The target was hexosaminidase.

Target sequence: MINTVPQIVPQPKSVNFMGRWFSFDGFSNMPCFLVRTFSIPKGSWTIEKVEKQGCGISIEEGKVKIWGNSNIAYATIIQLLMQKKDALPEIVIEESFRFSFRGYHLDIARGGVPTVSTFKDILNWLFLLKYNYFAIYLEDLFP

Starting nanobody (both chains numbered sequentially): DVQLVESGGGLVQPGGSLRLSCAASESIFSIDFLAWYRQGPGEQRELVAVINSRGIALYADSVKGRFTISRDNAKNMVYLLMSNLRPEDTAVYYCNRFLWNPWGQGTQVTVSS

Predicted starting complex, target first:
């Protein structure tokens, strides 16, 4: 139990889980777009950007510190909340971003054209999975 | 608490195909994200494919074009169709809700000549 580590995708460079989970009632200062997109409750927890080498997050009771790429840090926070919606772990995560280009290819040839709602879903997933590009692929339209 | 049980693994030659199945103990209709992961010998578990409730899928670059994830909400099944298999696809394959614990037993896929 105490050594069970929360899942993070892709695998971070390091994860230091302290073995406990704090009750989570929501963030007071998470960007409104993320709150709306991922249905994050409003509450007493705060997010603080700090100056530190690399990219990562640190969680203590009532506060999440983030550094480096904020989008990656927010994606990690949201992944943790998808595992337990009313708790956050005491944890330090250092991300590993040697991926130059991670992307998704959507085939929009005949029968594959997505709605606006579907595009929004795909973009939210790419954010959550920490992808850094999105390309629309028209393969085989003209054999 | 949905239980997910993997099956369909086996020994296959390079270039071969397998279809993995994942049976859920109850309805998966409301589950937003279902995924296949794999863990090779001495390696960390990695995401292979994920599919949402509307049937839209994302794939790891290493399997894109060769693997297809699907879900059948009426039968409470998730599938992974693997084609053109390579020795590096050898792993224990796990089906789970995306980012969920605990893990099932998995199903072994071995690709060797």
């Amino acid at each position: 139990m105490i050594n069970t580590v929360p899942q993070i995708v892709p695998q971070p460079k390091s994860v230091n889980f302290m073995g406990r989970w704090f009750s989570f009632d929501g963030f007071s200062n998470m960007p409104c777009f993320l709150v709306r997109t991922f249905s994050i409750p409003k509450g007493s927890w705060t997010i603080e950007k700090v100056e530190k080498q690399g990219c990562g997050i640190s969680i203590e009771e009532g506060k999440v510190k983030i550094w480096g790429n904020s989008n990656i840090a927010y994606a990690t926070i949201i992944q943790l909340l998808m595992q337990k919606k009313d708790a956050l772990p005491e944890i330090v995560i250092e991300e590993s971003f040697r991926f130059s280009f991670r992307g998704y290819h959507l085939d929009i040839a005949r029968g594959g054209v997505p709605t606006v709602s579907t595009f929004k879903d795909i973009l939210n997933w790419l954010f959550l999975l920490k992808y850094n590009y999105f390309a629309i692929y028209l393969e085989d339209l003209f054999p | 608490d949905v239980q997910l049980v993997e099956s369909g693994g086996g020994l296959v030659q390079p270039g071969g195909s397998l279809r993995l199945s994942c049976a859920a103990s109850e309805s998966i209709f409301s589950i937003d994200f279902l995924a296949w992961y794999r863990q090779g010998p001495g390696e960390q578990r990695e995401l292979v494919a994920v599919i949402n409730s509307r049937g839209i899928a994302l794939y790891a670059d290493s399997v894109k074009g060769r693997f297809t994830i699907s879900r059948d909400n009426a039968k409470n099944m998730v599938y992974l169709l693997m084609s053109n298999l390579r020795p590096e696809d050898t792993a224990v394959y796990y089906c789970n809700r995306f980012l969920w614990n605990p893990w099932g037993q998995g199903t072994q896929v071995t690709v060797s000549s």

Every structure and binding outcome here was predicted by computer, and none was measured in the lab.

## S53K

We began with S53K, in the nanobody's CDR2, and it roughly tied with the starting design on predicted affinity. That design had no reliable binding pose, and the new lysine found no consistent partner on the target. The starting sequence remained our template, the best design so far.

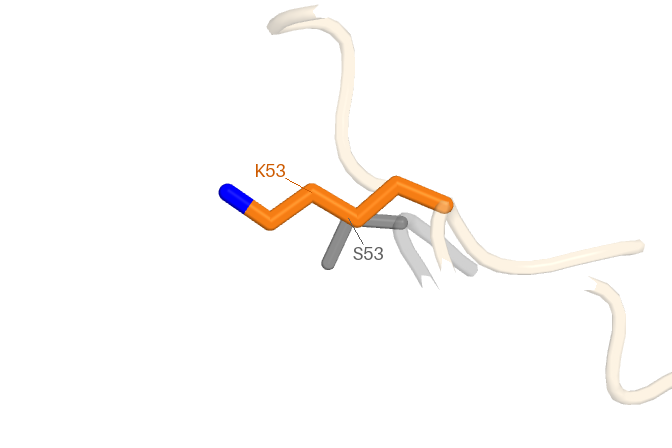
S53K, with no target residue near enough to draw; close-ups show the old side chain in gray, the new one in orange and target residues in blue. Throughout, dashed lines are the polar contacts of just the one model drawn; the text counts only contacts that most of the models share.

## L58V

Next came L58V, also in CDR2, and its predicted effect on binding was favorable. Where the model had been unable to place the nanobody with confidence, Val58 now rested against the target's Tyr104, Trp125 and Leu129. A compact hydrophobic side chain may have fitted this aromatic and aliphatic patch more easily than the longer leucine. This variant became the template.

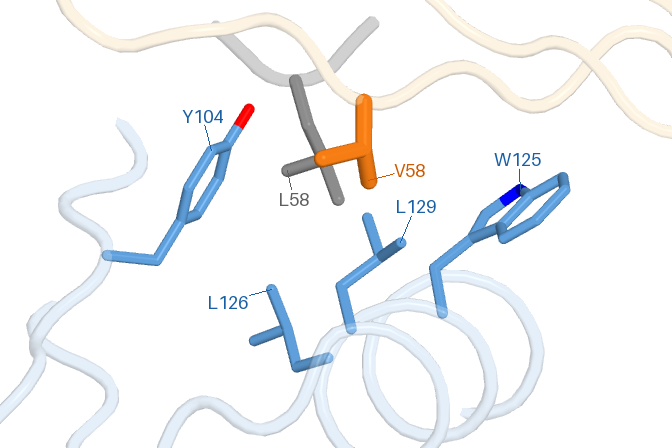
L58V with target residues Tyr104, Trp125, Leu126 and Leu129.

## N101E

In CDR3, N101E was expected to weaken the complex greatly. The nanobody's Asn101 had hydrogen-bonded to Gln7 in a target loop, and with glutamate there was no longer a credible pose. The added length or negative charge may have been hard to accommodate beside that loop. We kept asparagine.

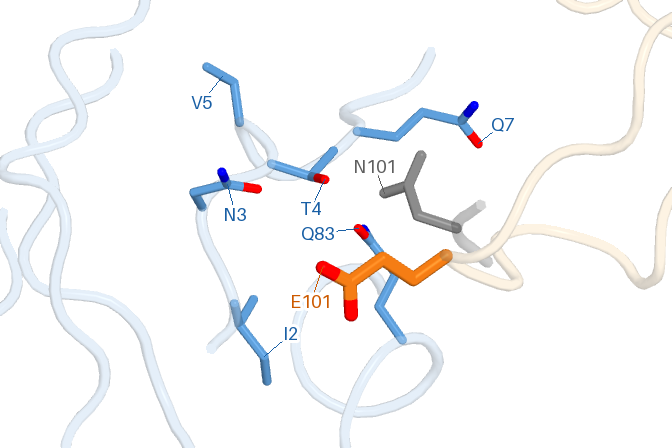
N101E with the target's Thr4, Val5, Gln7 and Gln83.

## I56V

With I56V, back in CDR2, the template was outperformed in predicted binding. Both isoleucine and valine lay against the target's helical Thr118, Asp121 and Ile122, and both made a backbone hydrogen bond to its Trp125. The unchanged contacts did not explain the gain, although one less carbon may have eased a tight fit. Val56 joined Val58 in the template.

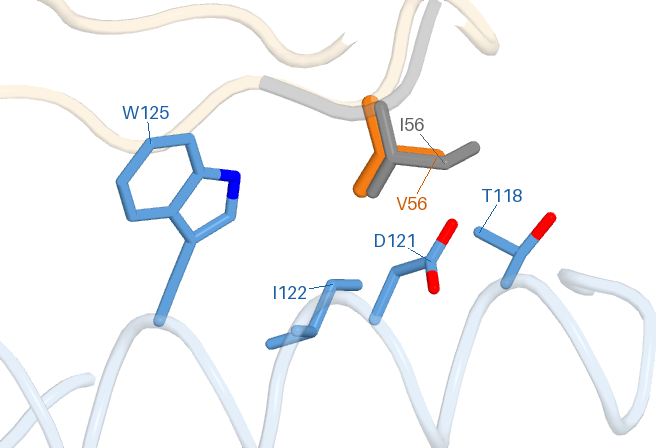
I56V with target residues Thr118, Asp121, Ile122 and Trp125.

## W100Y

For predicted binding, the CDR3 substitution W100Y was essentially inconsequential. Tyrosine gave up tryptophan's packing against the target's Gln83 but preserved the backbone hydrogen bond to Gln7. That suggested the large indole ring contributed little that tyrosine could not. The template retained Trp100.

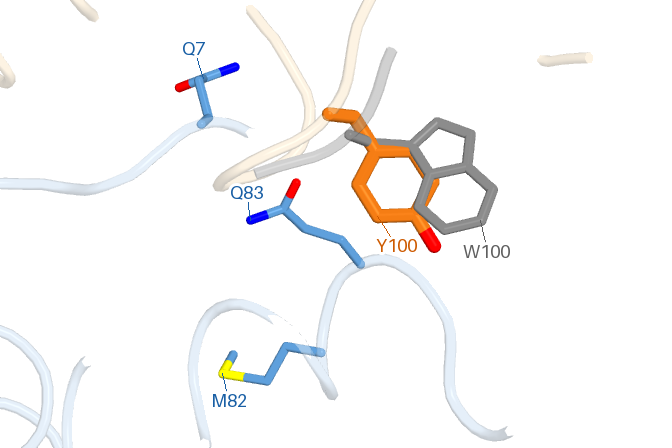
W100Y with the target's Gln7, Met82 and Gln83.

## S53K on the current template

S53K, now alongside Val56 and Val58, was about binding-neutral in the model. Neither serine nor lysine engaged the target consistently, so this position seemed to lie outside the interface. The nanobody's Val56 lost its contact with the target's Ile122, at no evident cost. Ser53 stayed.

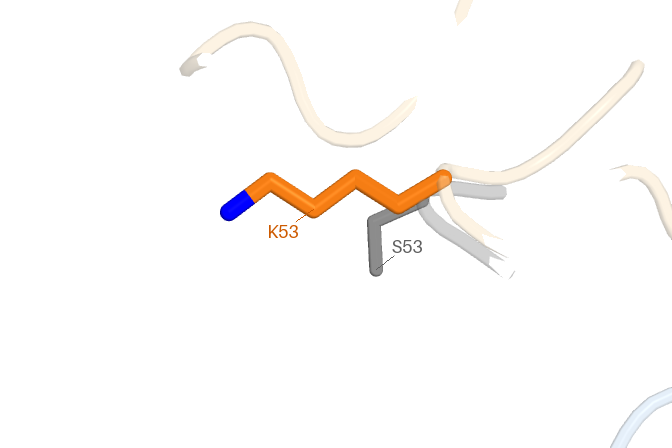
S53K, with no target residue close enough to show.

## V50I

Against the template, the CDR2 variant V50I lost on predicted affinity. Isoleucine leaned on the target's Trp125 just as valine had, but the backbone hydrogen bond from the nanobody's Val56 to that tryptophan disappeared. The extra carbon may have nudged the loop out of position. We kept Val50.

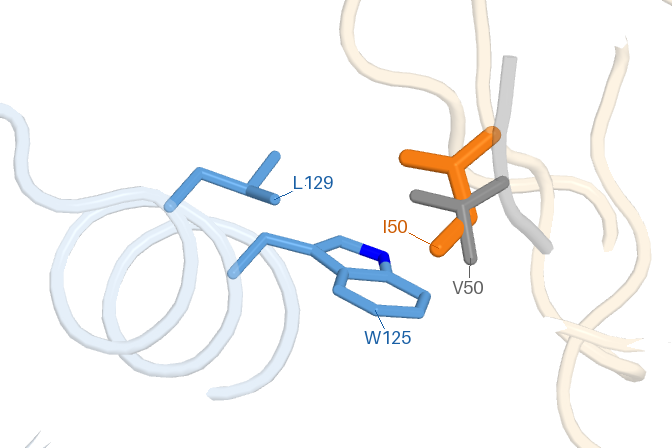
V50I with target residues Trp125 and Leu129.

## V56H

The predicted effect of V56H was strongly unfavorable. Valine had nestled against the target's Thr118, Asp121 and Ile122 while its backbone bonded to Trp125; with histidine, the model could not settle on a pose. A bulkier, more polar ring probably suited this spot poorly, in keeping with the earlier preference for valine over isoleucine. Val56 remained.

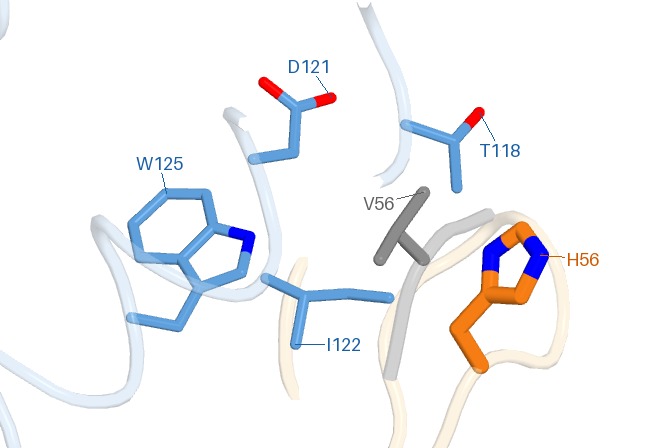
V56H with the target's Thr118, Asp121, Ile122 and Trp125.

## R54E

R54E, a charge reversal in CDR2, was expected to weaken the complex severely. The nanobody's Arg54 had formed a salt bridge with the target's Asp121, and the glutamate variant had no dependable pose. The likely reason was that an attraction had been replaced by repulsion between carboxylates. We retained arginine.

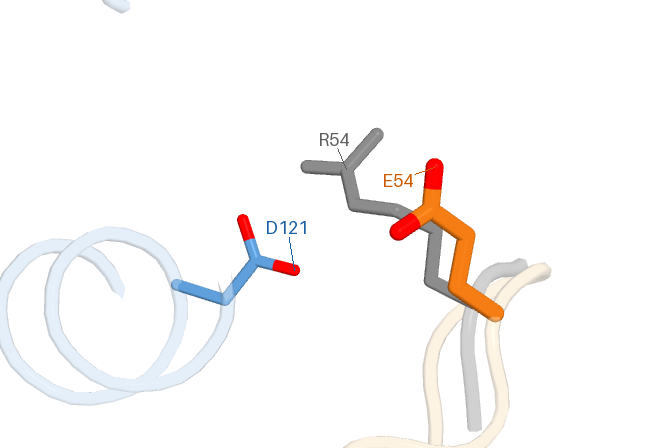
R54E laid onto the template's pose, with the target's Asp121.

## F98W

With F98W in CDR3, the template remained by far the better predicted binder. Phe98 had occupied a hydrophobic patch formed by the target's Val9, Met82, Trp125 and Leu129. Tryptophan left the complex without a convincing arrangement, perhaps because its fused rings were too large for the space. It was not carried forward.

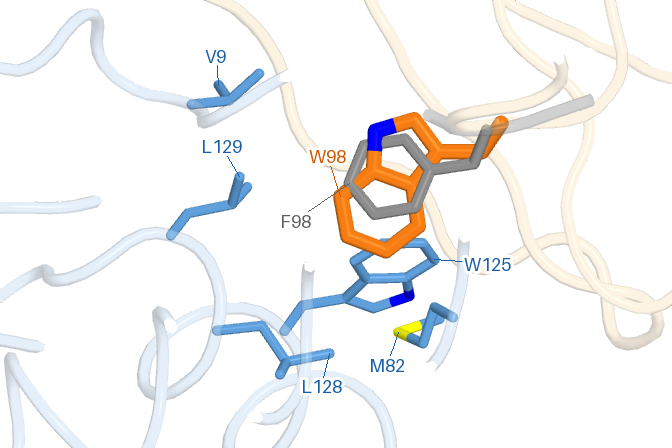
F98W with target residues Val9, Met82, Trp125, Leu128 and Leu129.

## F98I

For predicted binding, F98I was very harmful. Again the model found no reliable pose to replace the one in which phenylalanine met the target's Val9, Met82, Trp125 and Leu129. Since both a larger aromatic and a smaller branched side chain fared badly, the patch seemed to need phenylalanine's size and flat shape as well as its hydrophobicity. Phe98 stayed.

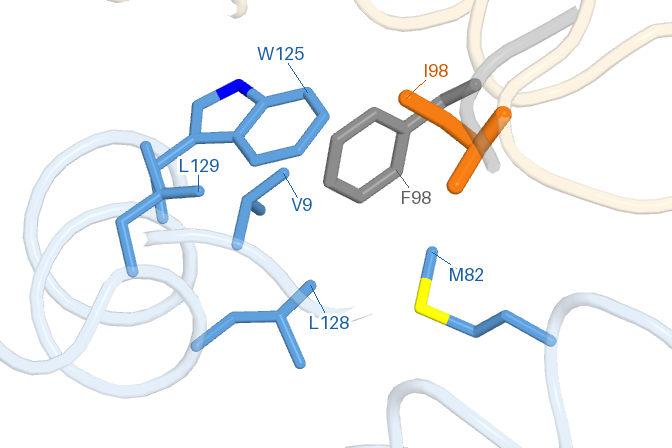
F98I laid onto the template's pose, with the target's Val9, Met82, Trp125, Leu128 and Leu129.

## V58Y

V58Y was a predicted loss for binding. Tyrosine kept valine's contacts with the target's Tyr104, Trp125 and Leu129, dropped Leu126, and reached Tyr131 with both packing and a hydrogen bond. Elsewhere, the nanobody's Tyr37 and Arg54 gained hydrogen bonds to the target's Gln7 and Ser117, respectively.

However, the nanobody's Val56 came away from the target's Ile122, and its Phe98 from Leu129. The larger ring may have shifted the interface, with the new hydrogen bonds failing to repay the lost hydrophobic packing. We kept valine, the smallest residue tried here.

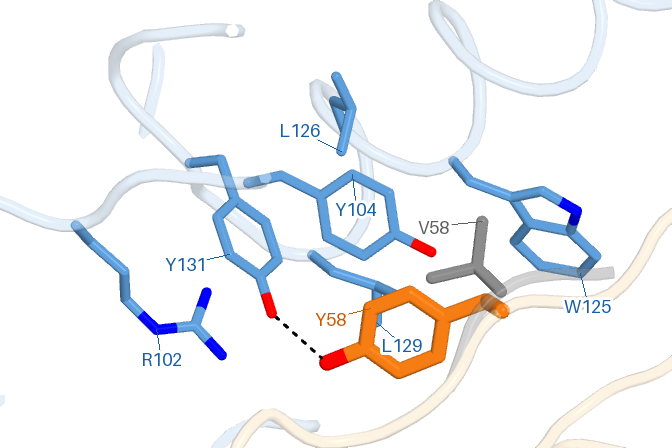
V58Y with target residues Tyr104, Trp125, Leu126, Leu129 and Tyr131.

## I28L

Against the template, the CDR1 variant I28L won on predicted affinity. Neither residue made lasting contact with the target, so the contacts offered no explanation. An indirect effect on loop shape was possible but unproven. Leu28 entered the template.

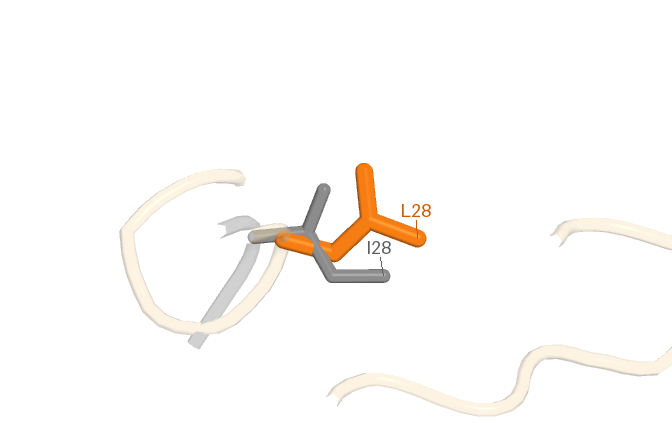
I28L, with no target residue near enough to draw.

## V50I on the current template

With Leu28 in place, the predicted effect of V50I was markedly unfavorable. Isoleucine still touched the target's Trp125, and the nanobody's Val56 again lost its backbone hydrogen bond to that residue. This time the nanobody's Val58 also parted from the target's Leu126 and Leu129. Extra bulk at position 50 thus appeared to unsettle other CDR2 contacts, and Val50 stayed.

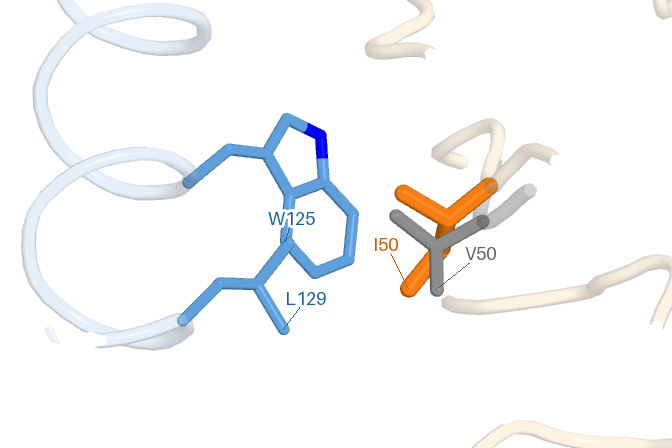
V50I with the target's Trp125 and Leu129.

## N101G

N101G was expected to weaken the complex. In this template, Asn101 rested against the target's Thr4, whereas glycine only grazed Gln7. The nanobody's Tyr59 also lost its backbone hydrogen bond to the target's Tyr104, and its Trp103 lost contact with Gln7. Removing the side chain may have loosened CDR3; taken with the glutamate variant, this suggested a preference for a modest, neutral side chain. We kept Asn101.

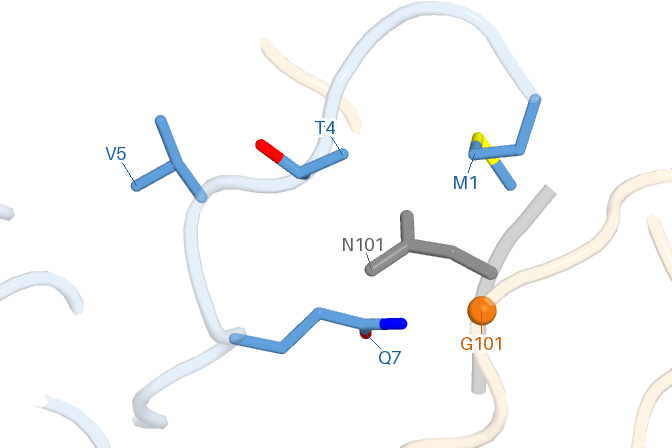
N101G with target residues Met1, Thr4, Val5 and Gln7.

## The resulting design

The best design overall was I28L+I56V+L58V. It was predicted to bind far better than the starting nanobody, with moderate confidence in the modelled interface.

Final sequence: DVQLVESGGGLVQPGGSLRLSCAASESLFSIDFLAWYRQGPGEQRELVAVINSRGVAVYADSVKGRFTISRDNAKNMVYLLMSNLRPEDTAVYYCNRFLWNPWGQGTQVTVSS

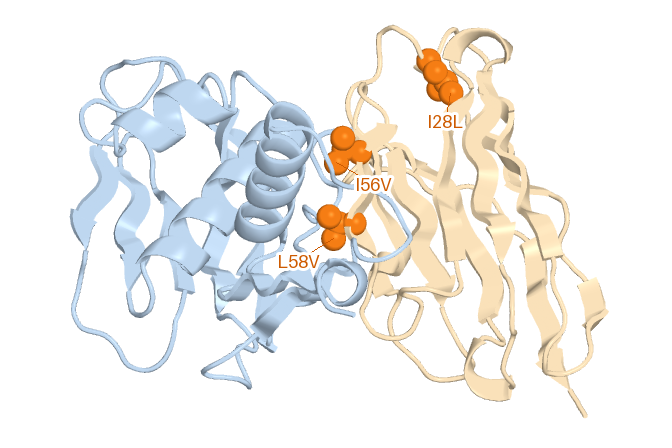
The whole final complex, with the target in pale blue, the nanobody in pale orange and the side chains changed from the start as orange spheres.

## What the target wanted

The predictions favored a close hydrophobic fit around the target's Trp125, supplied by the nanobody's Phe33, Val50, Val56, Val58 and Phe98. Valine did best among the residues tried at 50, 56 and 58, while position 98 called for phenylalanine. Beside this core, the model favored a positive Arg54 facing the target's Asp121, and a neutral Asn101 near its N-terminal loop.

The nanobody's Leu47, Asn52, Tyr59, Lys64, Leu99 and Trp103 also made contacts, but were never varied. Position 53 tolerated lysine, position 100 tolerated tyrosine, and leucine was preferred at 28 for reasons that remained unclear.

The predictions argued against extra bulk at 50, 56 or 58, a larger or smaller substitute for Phe98, glutamate at 54 or 101, and glycine at 101. Above all, they favored preserving the snug packing around the target's Trp125, even over gaining new hydrogen bonds.